# Fitting a nanobody to a RelE/ParE family toxin

The binder covers a mostly helical surface, mixing hydrophobic and charged side chains, on a type II toxin-antitoxin system RelE/ParE family toxin from Sphingobacteriaceae.

Target sequence: MAKRRLVISRSAYLDIDRIVEFNNTRNQSDTYSKKIIKGLFSYFNVLIVNPNIGIKTNDPKVLLLVWDLFYILYEVSNNLIIILSIYHQKENLKR

Starting nanobody: DVQLQASGGGSVQAGGSLRLSCVASQNISNLIIMGWYRQVPGSQRERVALIMPNDPDLAGSVEGRFTISRDNAKNSIYLQMNNLKPEDSAVYYCRAIGEQIYWGQGTQVTVSS

A model of the two together, with the target as the first chain:
């Protein structure tokens, strides 16, 4: 059987870059950003195995995974998981 | 451990072109975001261009003039800079994100009017 695939959307890639650059600039170090990246990819792997662990949102296709101080919005279709957005807890206004 | 080597900087007149290269010491297919940042002394480093798997994103100030590309076979990314302006003068840095964050050394770009 083909394994489920995970795809990171353009918006989510830009979210990752924003989070990394914000923390690197604020801390003048990439130590925390490295922990964030490691954690994100660990949870991406969890989603591949168990895609429905997220909380349902108002959009029936979109699930919310809460990890540490981050919100991860994603959808599951057939054998595909699409990471839609990644936000820090302080950034959850409007998105 | 990934090492990044940036090159291709130099001096040109306004309207000229330069091509920056960033060569990685290992396979870049495992890197999720690569890109270019630039810094003028006394200012914060600013994003110029990112490349995700075959999906570029350019800063508004360089859109239409710069192009970013990657060549997985050569473990490289490139920044083609056309129609250069004096305000593009800066030290340009290559950055990659994978399991860690990697920076290359800077390469100076100087555009004279």
């Amino acid at each position: 059987m083909a394994k489920r695939r995970l795809v990171i959307s353009r918006s989510a890639y830009l979210d990752i870059d924003r989070i990394v650059e914000f923390n690197n600039t604020r801390n003048q170090s990439d130590t925390y950003s490295k922990k964030i990246i490691k954690g994100l990819f660990s949870y991406f792997n969890v989603l591949i195995v168990n895609p429905n662990i997220g909380i349902k949102t108002n959009d029936p296709k979109v699930l919310l995974l809460v990890w540490d101080l981050f919100y991860i919005l994603y959808e599951v279709s057939n054998n595909l998981i699409i990471i839609l957005s990644i936000y820090h807890q302080k950034e959850n206004l409007k998105r | 451990d990934v090492q990044l080597q940036a090159s291709g900087g130099g001096s040109v007149q306004a309207g000229g072109s330069l091509r920056l290269s960033c060569v990685a010491s290992q396979n870049i297919s495992n890197l999720i975001i690569m890109g270019w940042y630039r810094q003028v002394p006394g200012s914060q480093r600013e994003r110029v261009a990112l490349i995700m798997p075959n999906d570029p994103d350019l800063a508004g100030s360089v859109e239409g003039r710069f192009t970013i590309s990657r060549d997985n076979a050569k473990n490289s990314i490139y920044l083609q800079m056309n129609n250069l302006k004096p305000e593009d003068s800066a030290v340009y840095y290559c950055r990659a994100i994978g399991e860690q964050i990697y920076w290359g050394q800077g390469t100076q770009v100087t555009v004279s009017s």

Numbering runs sequentially along each chain, and residues belong to the binder unless marked as the target's. Every structure, gain, loss and neutral result here is a computational estimate, not a measurement.

## Candidate 1

Problem: What do L50→Q in CDR2 and R95→V and I97→P in CDR3 do to the starting design?

Solution: They bring a large predicted loss. Originally, L50 rests against target D17, R95 forms salt bridges with target D17 and E21, and I97 meets target I37. Valine cannot form those bridges, but no reliable pose emerges to show what gives way.

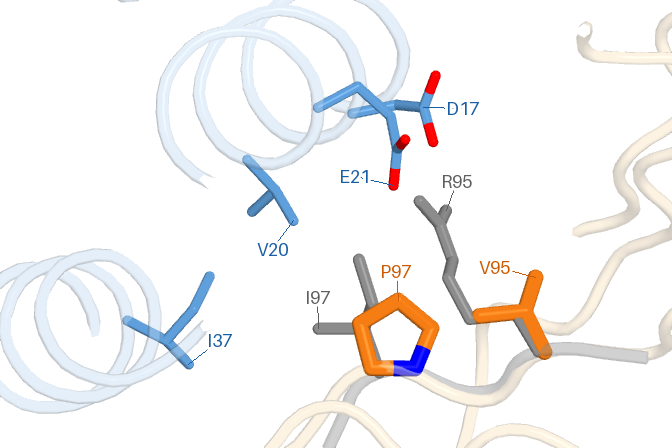
I97→P and R95→V overlaid on the earlier pose near target D17, E21 and I37, with old side chains gray, new ones orange and target residues blue. Only one of the repeated predictions is pictured each time, with dashes for its possible hydrogen bonds; only those that persist from model to model count as bonds in the text.

## Candidate 2

Problem: How does Q100→D in CDR3 fare?

Solution: Predicted affinity rises, and the edit is kept. Glutamine has no lasting target contact, whereas aspartate lies against target K34, probably helped by their opposite charges.

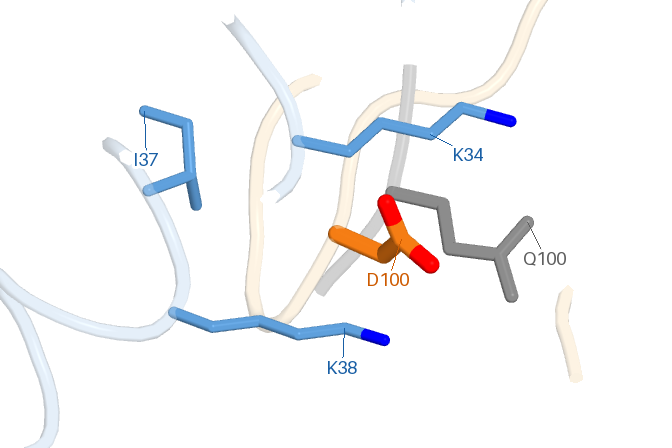
Q100→D with target K34, I37 and K38.

## Candidate 3

Problem: What about an aromatic ring there, D100→Y?

Solution: The candidate is predicted to bind worse, so D100 stays. Tyrosine still meets target K34 but offers no negative charge, and W103 loses a hydrogen bond to target D30. Either may contribute.

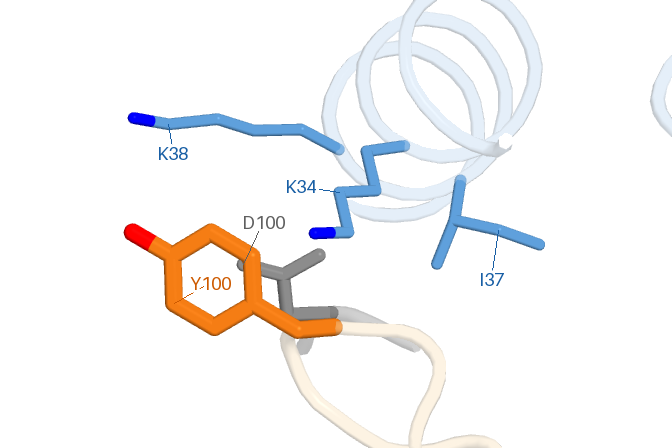
D100→Y with target K34, I37 and K38.

## Candidate 4

Problem: What follows from I101→R, one position along?

Solution: Predicted affinity falls sharply. Isoleucine nestles among target V20, S33, K34 and I37, while the edited binder cannot be placed with confidence. A long, positive side chain probably suits neither the hydrophobic patch nor its lysine.

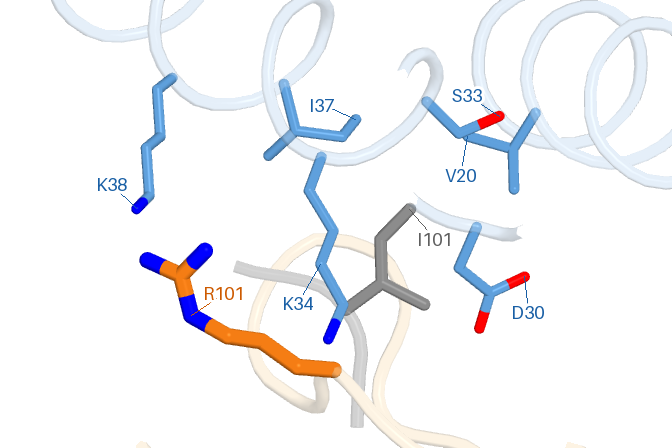
I101→R overlaid on the earlier pose near target V20, S33, K34 and I37.

## Candidate 5

Problem: How do P56→L, R95→D and E99→Q act together?

Solution: They are predicted to diminish binding greatly, leaving the pose uncertain. P56 only grazes target R10, as E99 does target I37 and K38. Suspicion therefore falls on R95→D, which puts an acid where arginine pairs with target D17 and E21, though that edit is not isolated.

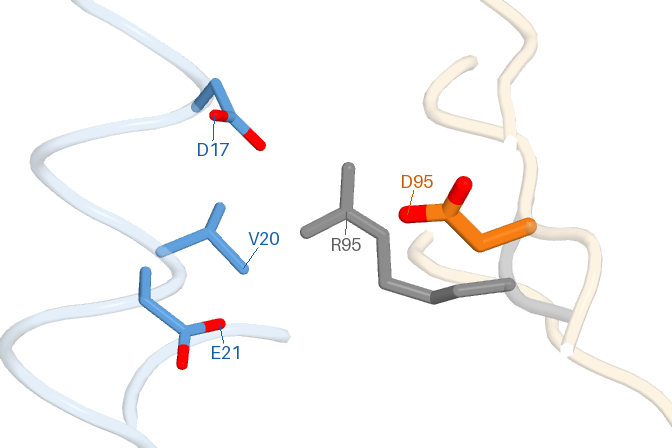
R95→D with target D17, V20 and E21.

## Candidate 6

Problem: What if CDR2 takes M52→Y, P53→M and D55→Q?

Solution: Predicted binding is about the same, and nothing is kept. Y52 gains a hydrogen bond to target R10 but lacks methionine's contact with target L14, while position 53 stays against target Y13. D55's salt bridge to target R10 and W103's hydrogen bond to target D30 disappear. These changes may cancel out.

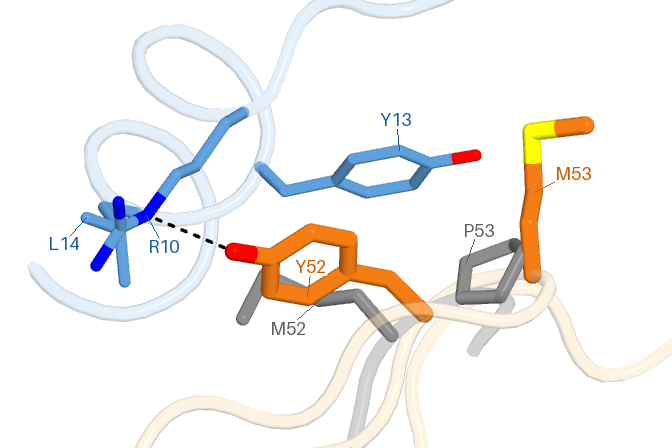
M52→Y and P53→M with target R10, Y13 and L14.

## Candidate 7

Problem: And M52→F with P56→T, in the same loop?

Solution: The pair is expected to enhance affinity and joins the best design so far. F52 keeps methionine's contacts with target Y13 and L14, plausible partners for a nonpolar ring, but leaves target R10. The backbone of T56 hydrogen-bonds to that arginine, which proline only brushes. Either edit could be responsible.

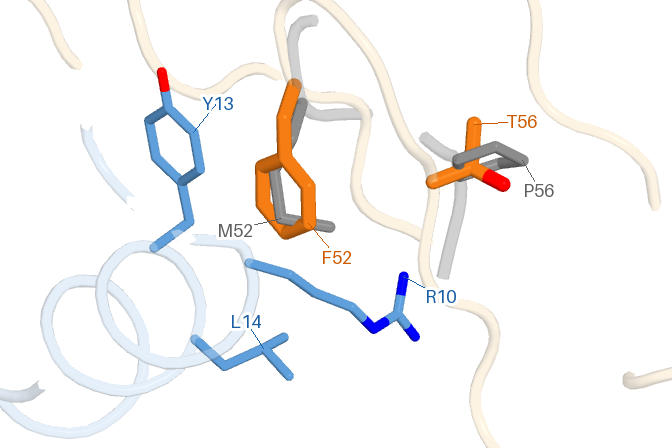
M52→F and P56→T with target R10, Y13 and L14.

## Candidate 8

Problem: What does I32→L do in CDR1?

Solution: Predicted affinity holds roughly steady, and I32 stays. Leucine keeps the contact with target F41 and trades target Y13 for target I8, apparently an even hydrophobic exchange.

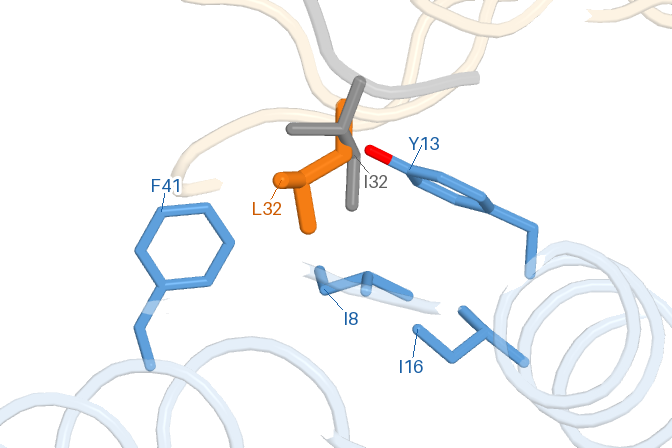
I32→L with target I8, Y13, I16 and F41.

## Candidate 9

Problem: How does the interface respond to L50→Y?

Solution: The result is a large predicted loss. Tyrosine keeps leucine's contact with target D17 and even adds a hydrogen bond. However, R47 loses its salt bridge to target D17, F52 leaves target L14, and Q44 leaves target T25. Although R95 gains packing against target E21, the bulky ring seems to unsettle the wider interface.

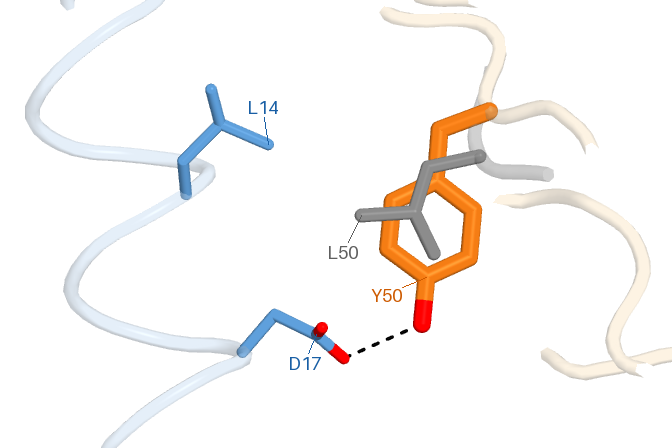
L50→Y with target L14 and D17.

## Candidate 10

Problem: What comes of two smaller side chains, L50→V and R95→T?

Solution: They are expected to reduce affinity. Valine still touches target D17, but threonine gives up arginine's salt bridge to it, and Y37 loses hold of target D17 and E21. New contacts, including a salt bridge from R47 to target E21, apparently fail to compensate.

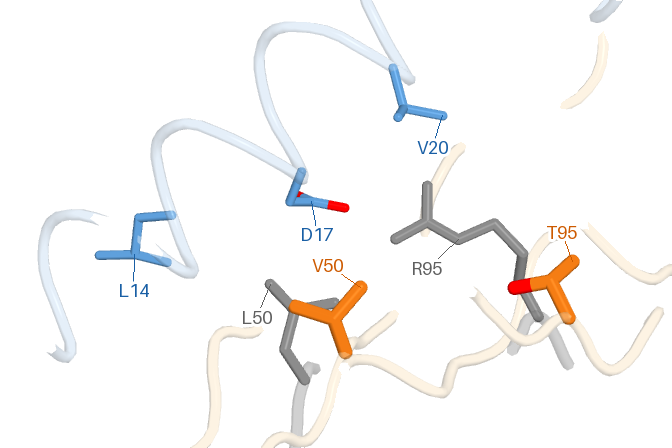
L50→V and R95→T with target L14, D17 and V20.

## Candidate 11

Problem: Where do N30→S, I32→L, P53→G and E99→R lead?

Solution: They yield a predicted gain, and all four carry forward. L32 now reaches target I8 while retaining target Y13 and F41, and F52 picks up target R10. Position 30 still lacks a stable contact, G53 loosens the contact with target Y13, and R99, like glutamate, merely skims the surface. No single edit can take the credit.

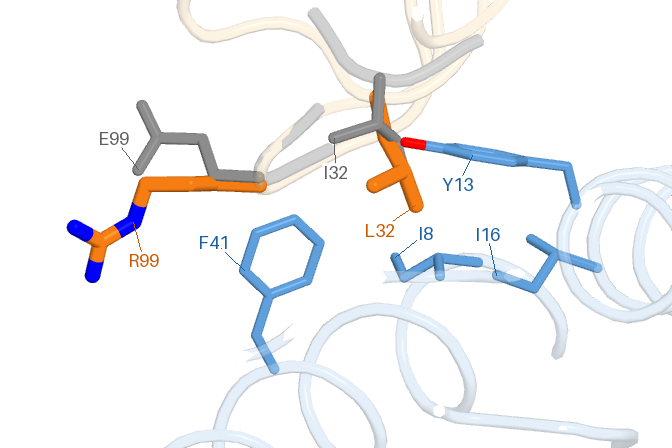
I32→L and E99→R with target I8, Y13, I16 and F41.

## Candidate 12

Problem: What should we expect from L50→E, F52→W, I97→L and I101→L?

Solution: Predicted affinity falls steeply, with no dependable pose. Glutamate may repel target D17, which L50 touches. The other edits reshape side chains already fitted to the surface: F52 against target R10, Y13 and L14, and both isoleucines against target V20 and I37.

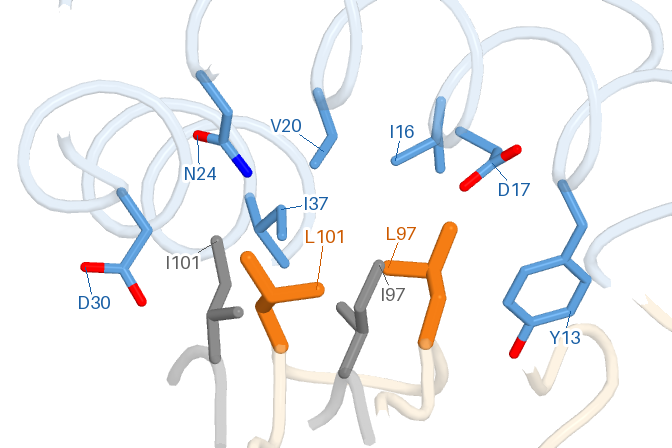
I101→L and I97→L with target residues including V20 and I37.

## Candidate 13

Problem: How about L50→Q, F52→M, D57→Y and I101→T?

Solution: This candidate is predicted to bind far worse, and its placement is unresolved. Tyrosine cannot reproduce D57's salt bridge to target R10, and methionine removes the ring beside target Y13. Positions 50 and 101 both turn polar, which may weaken their packing.

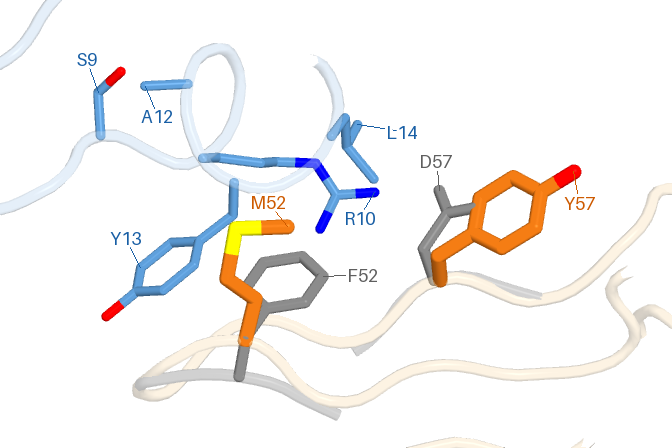
F52→M and D57→Y overlaid on the earlier pose near target R10, Y13 and L14.

## Candidate 14

Problem: What happens with I33→K, G53→V and R95→G?

Solution: A large predicted loss follows, without a trustworthy pose. Lysine brings charge to where I33 meets target Y13 and I16, and glycine removes R95's bridges to target D17 and E21. Both seem likelier causes than replacing G53, which hardly reaches target Y13.

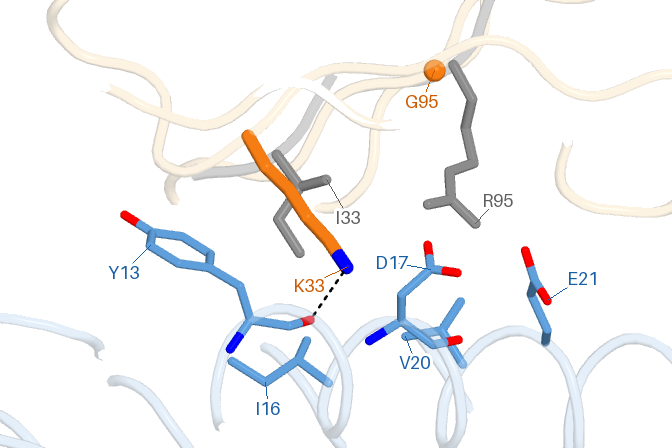
I33→K and R95→G with target Y13, I16, D17 and E21.

## Candidate 15

Problem: What is the effect of L58→Y in CDR2?

Solution: Predicted binding is essentially unchanged, so L58 remains. Neither side chain keeps in contact with the target, which probably explains the indifference.

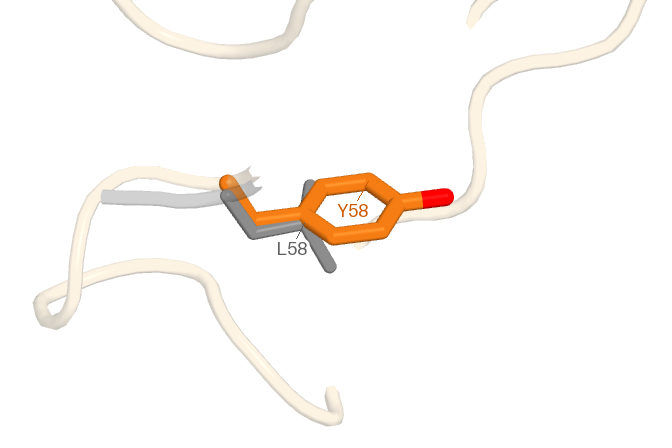
L58→Y, with no target residue near enough to draw.

## Candidate 16

Problem: How do I33→Q, F52→L and D55→F compare with the best design so far?

Solution: They are expected to reduce affinity severely, and no convincing pose emerges. Glutamine makes the contact with target Y13 and I16 polar, leucine offers target Y13 and L14 less surface, and phenylalanine cannot replace D55's salt bridge to target R10. Any of these could matter.

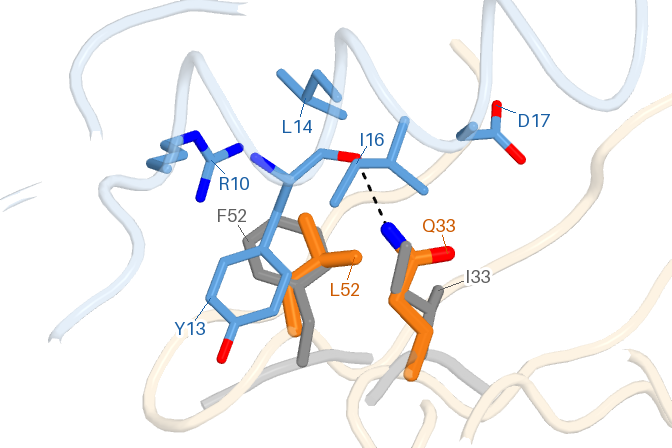
F52→L and I33→Q with target R10, Y13, L14 and I16.

## Candidate 17

Problem: What results from L32→I, D55→N, R95→Q and G98→L?

Solution: The set is predicted to diminish binding greatly, leaving the new contacts unknown. Neutral amides replace the charges that pair D55 with target R10 and R95 with target D17 and E21, a plausible cause. Leucine at 98 might also crowd target I37 and F41, which glycine just brushes, while position 32 returns to its starting residue.

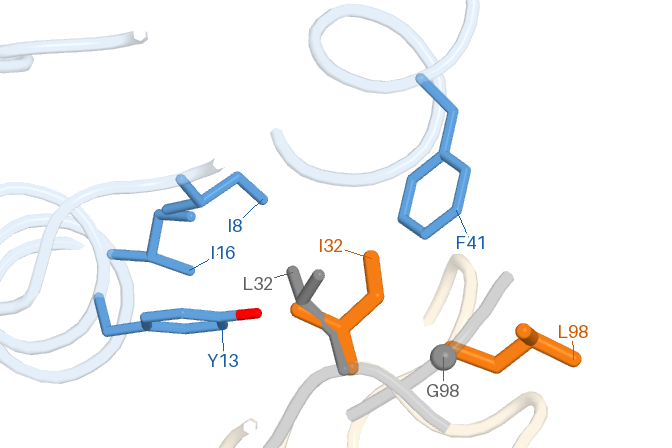
L32→I and G98→L overlaid on the earlier pose near target I8, Y13, I16 and F41.

## Candidate 18

Problem: What do L32→F, I33→M and D100→S bring?

Solution: They are predicted to boost binding, and all are kept. F32 adds target I16 to leucine's contacts with target I8, Y13 and F41. M33 retains target Y13 and I16 and reaches target D17. Fuller CDR1 packing may outweigh losing D100's salt bridge to target K34 and I97's contact with target V20, though the edits are not tested separately.

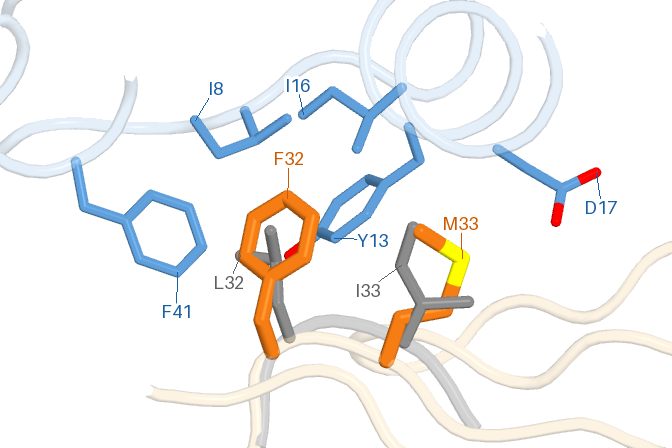
L32→F and I33→M with target I8, Y13, I16, D17 and F41.

## What this target wants

Candidate 18 is the best design overall. It is predicted to bind far better than the start, with moderate confidence in its modelled interface. Its net edits are N30→S, I32→F, I33→M, M52→F, P53→G, P56→T, E99→R and Q100→S.

Final sequence: DVQLQASGGGSVQAGGSLRLSCVASQNISSLFMMGWYRQVPGSQRERVALIFGNDTDLAGSVEGRFTISRDNAKNSIYLQMNNLKPEDSAVYYCRAIGRSIYWGQGTQVTVSS

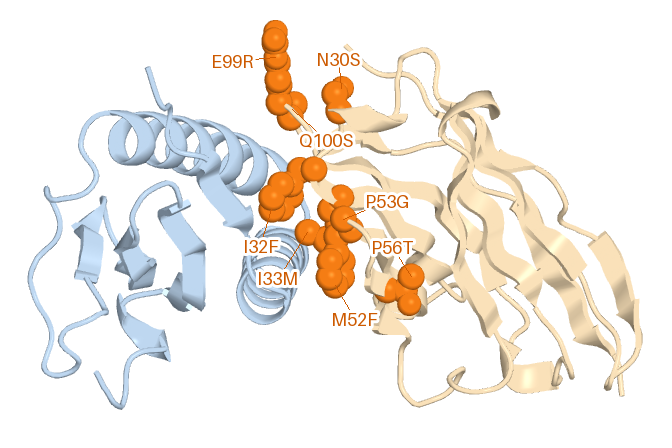
The final complex, with the target pale blue, the binder pale orange and side chains that differ from the start as orange spheres.

The predictions favor hydrophobic side chains in three places: F32 and M33 over the patch formed by target I8, Y13, I16 and F41; F52 against target Y13 and L14; and I97 and I101 around target I37.

They also favor complementary polar chemistry. R95 pairs with target D17 and E21, supported by a hydrogen bond from Y37 to target D17 and by the medium-sized, nonpolar L50. Acidic D55 and D57, with the backbone of T56, hold target R10. Aspartate at 100 is favored over glutamine or tyrosine beside target K34, but the best design manages without it.

The clearest things to avoid are tyrosine at 50 and arginine at 101, each a large predicted loss on its own. Replacing R95, or making position 33 or 50 strongly polar, also consistently accompanies predicted losses, though that evidence comes only from combined edits.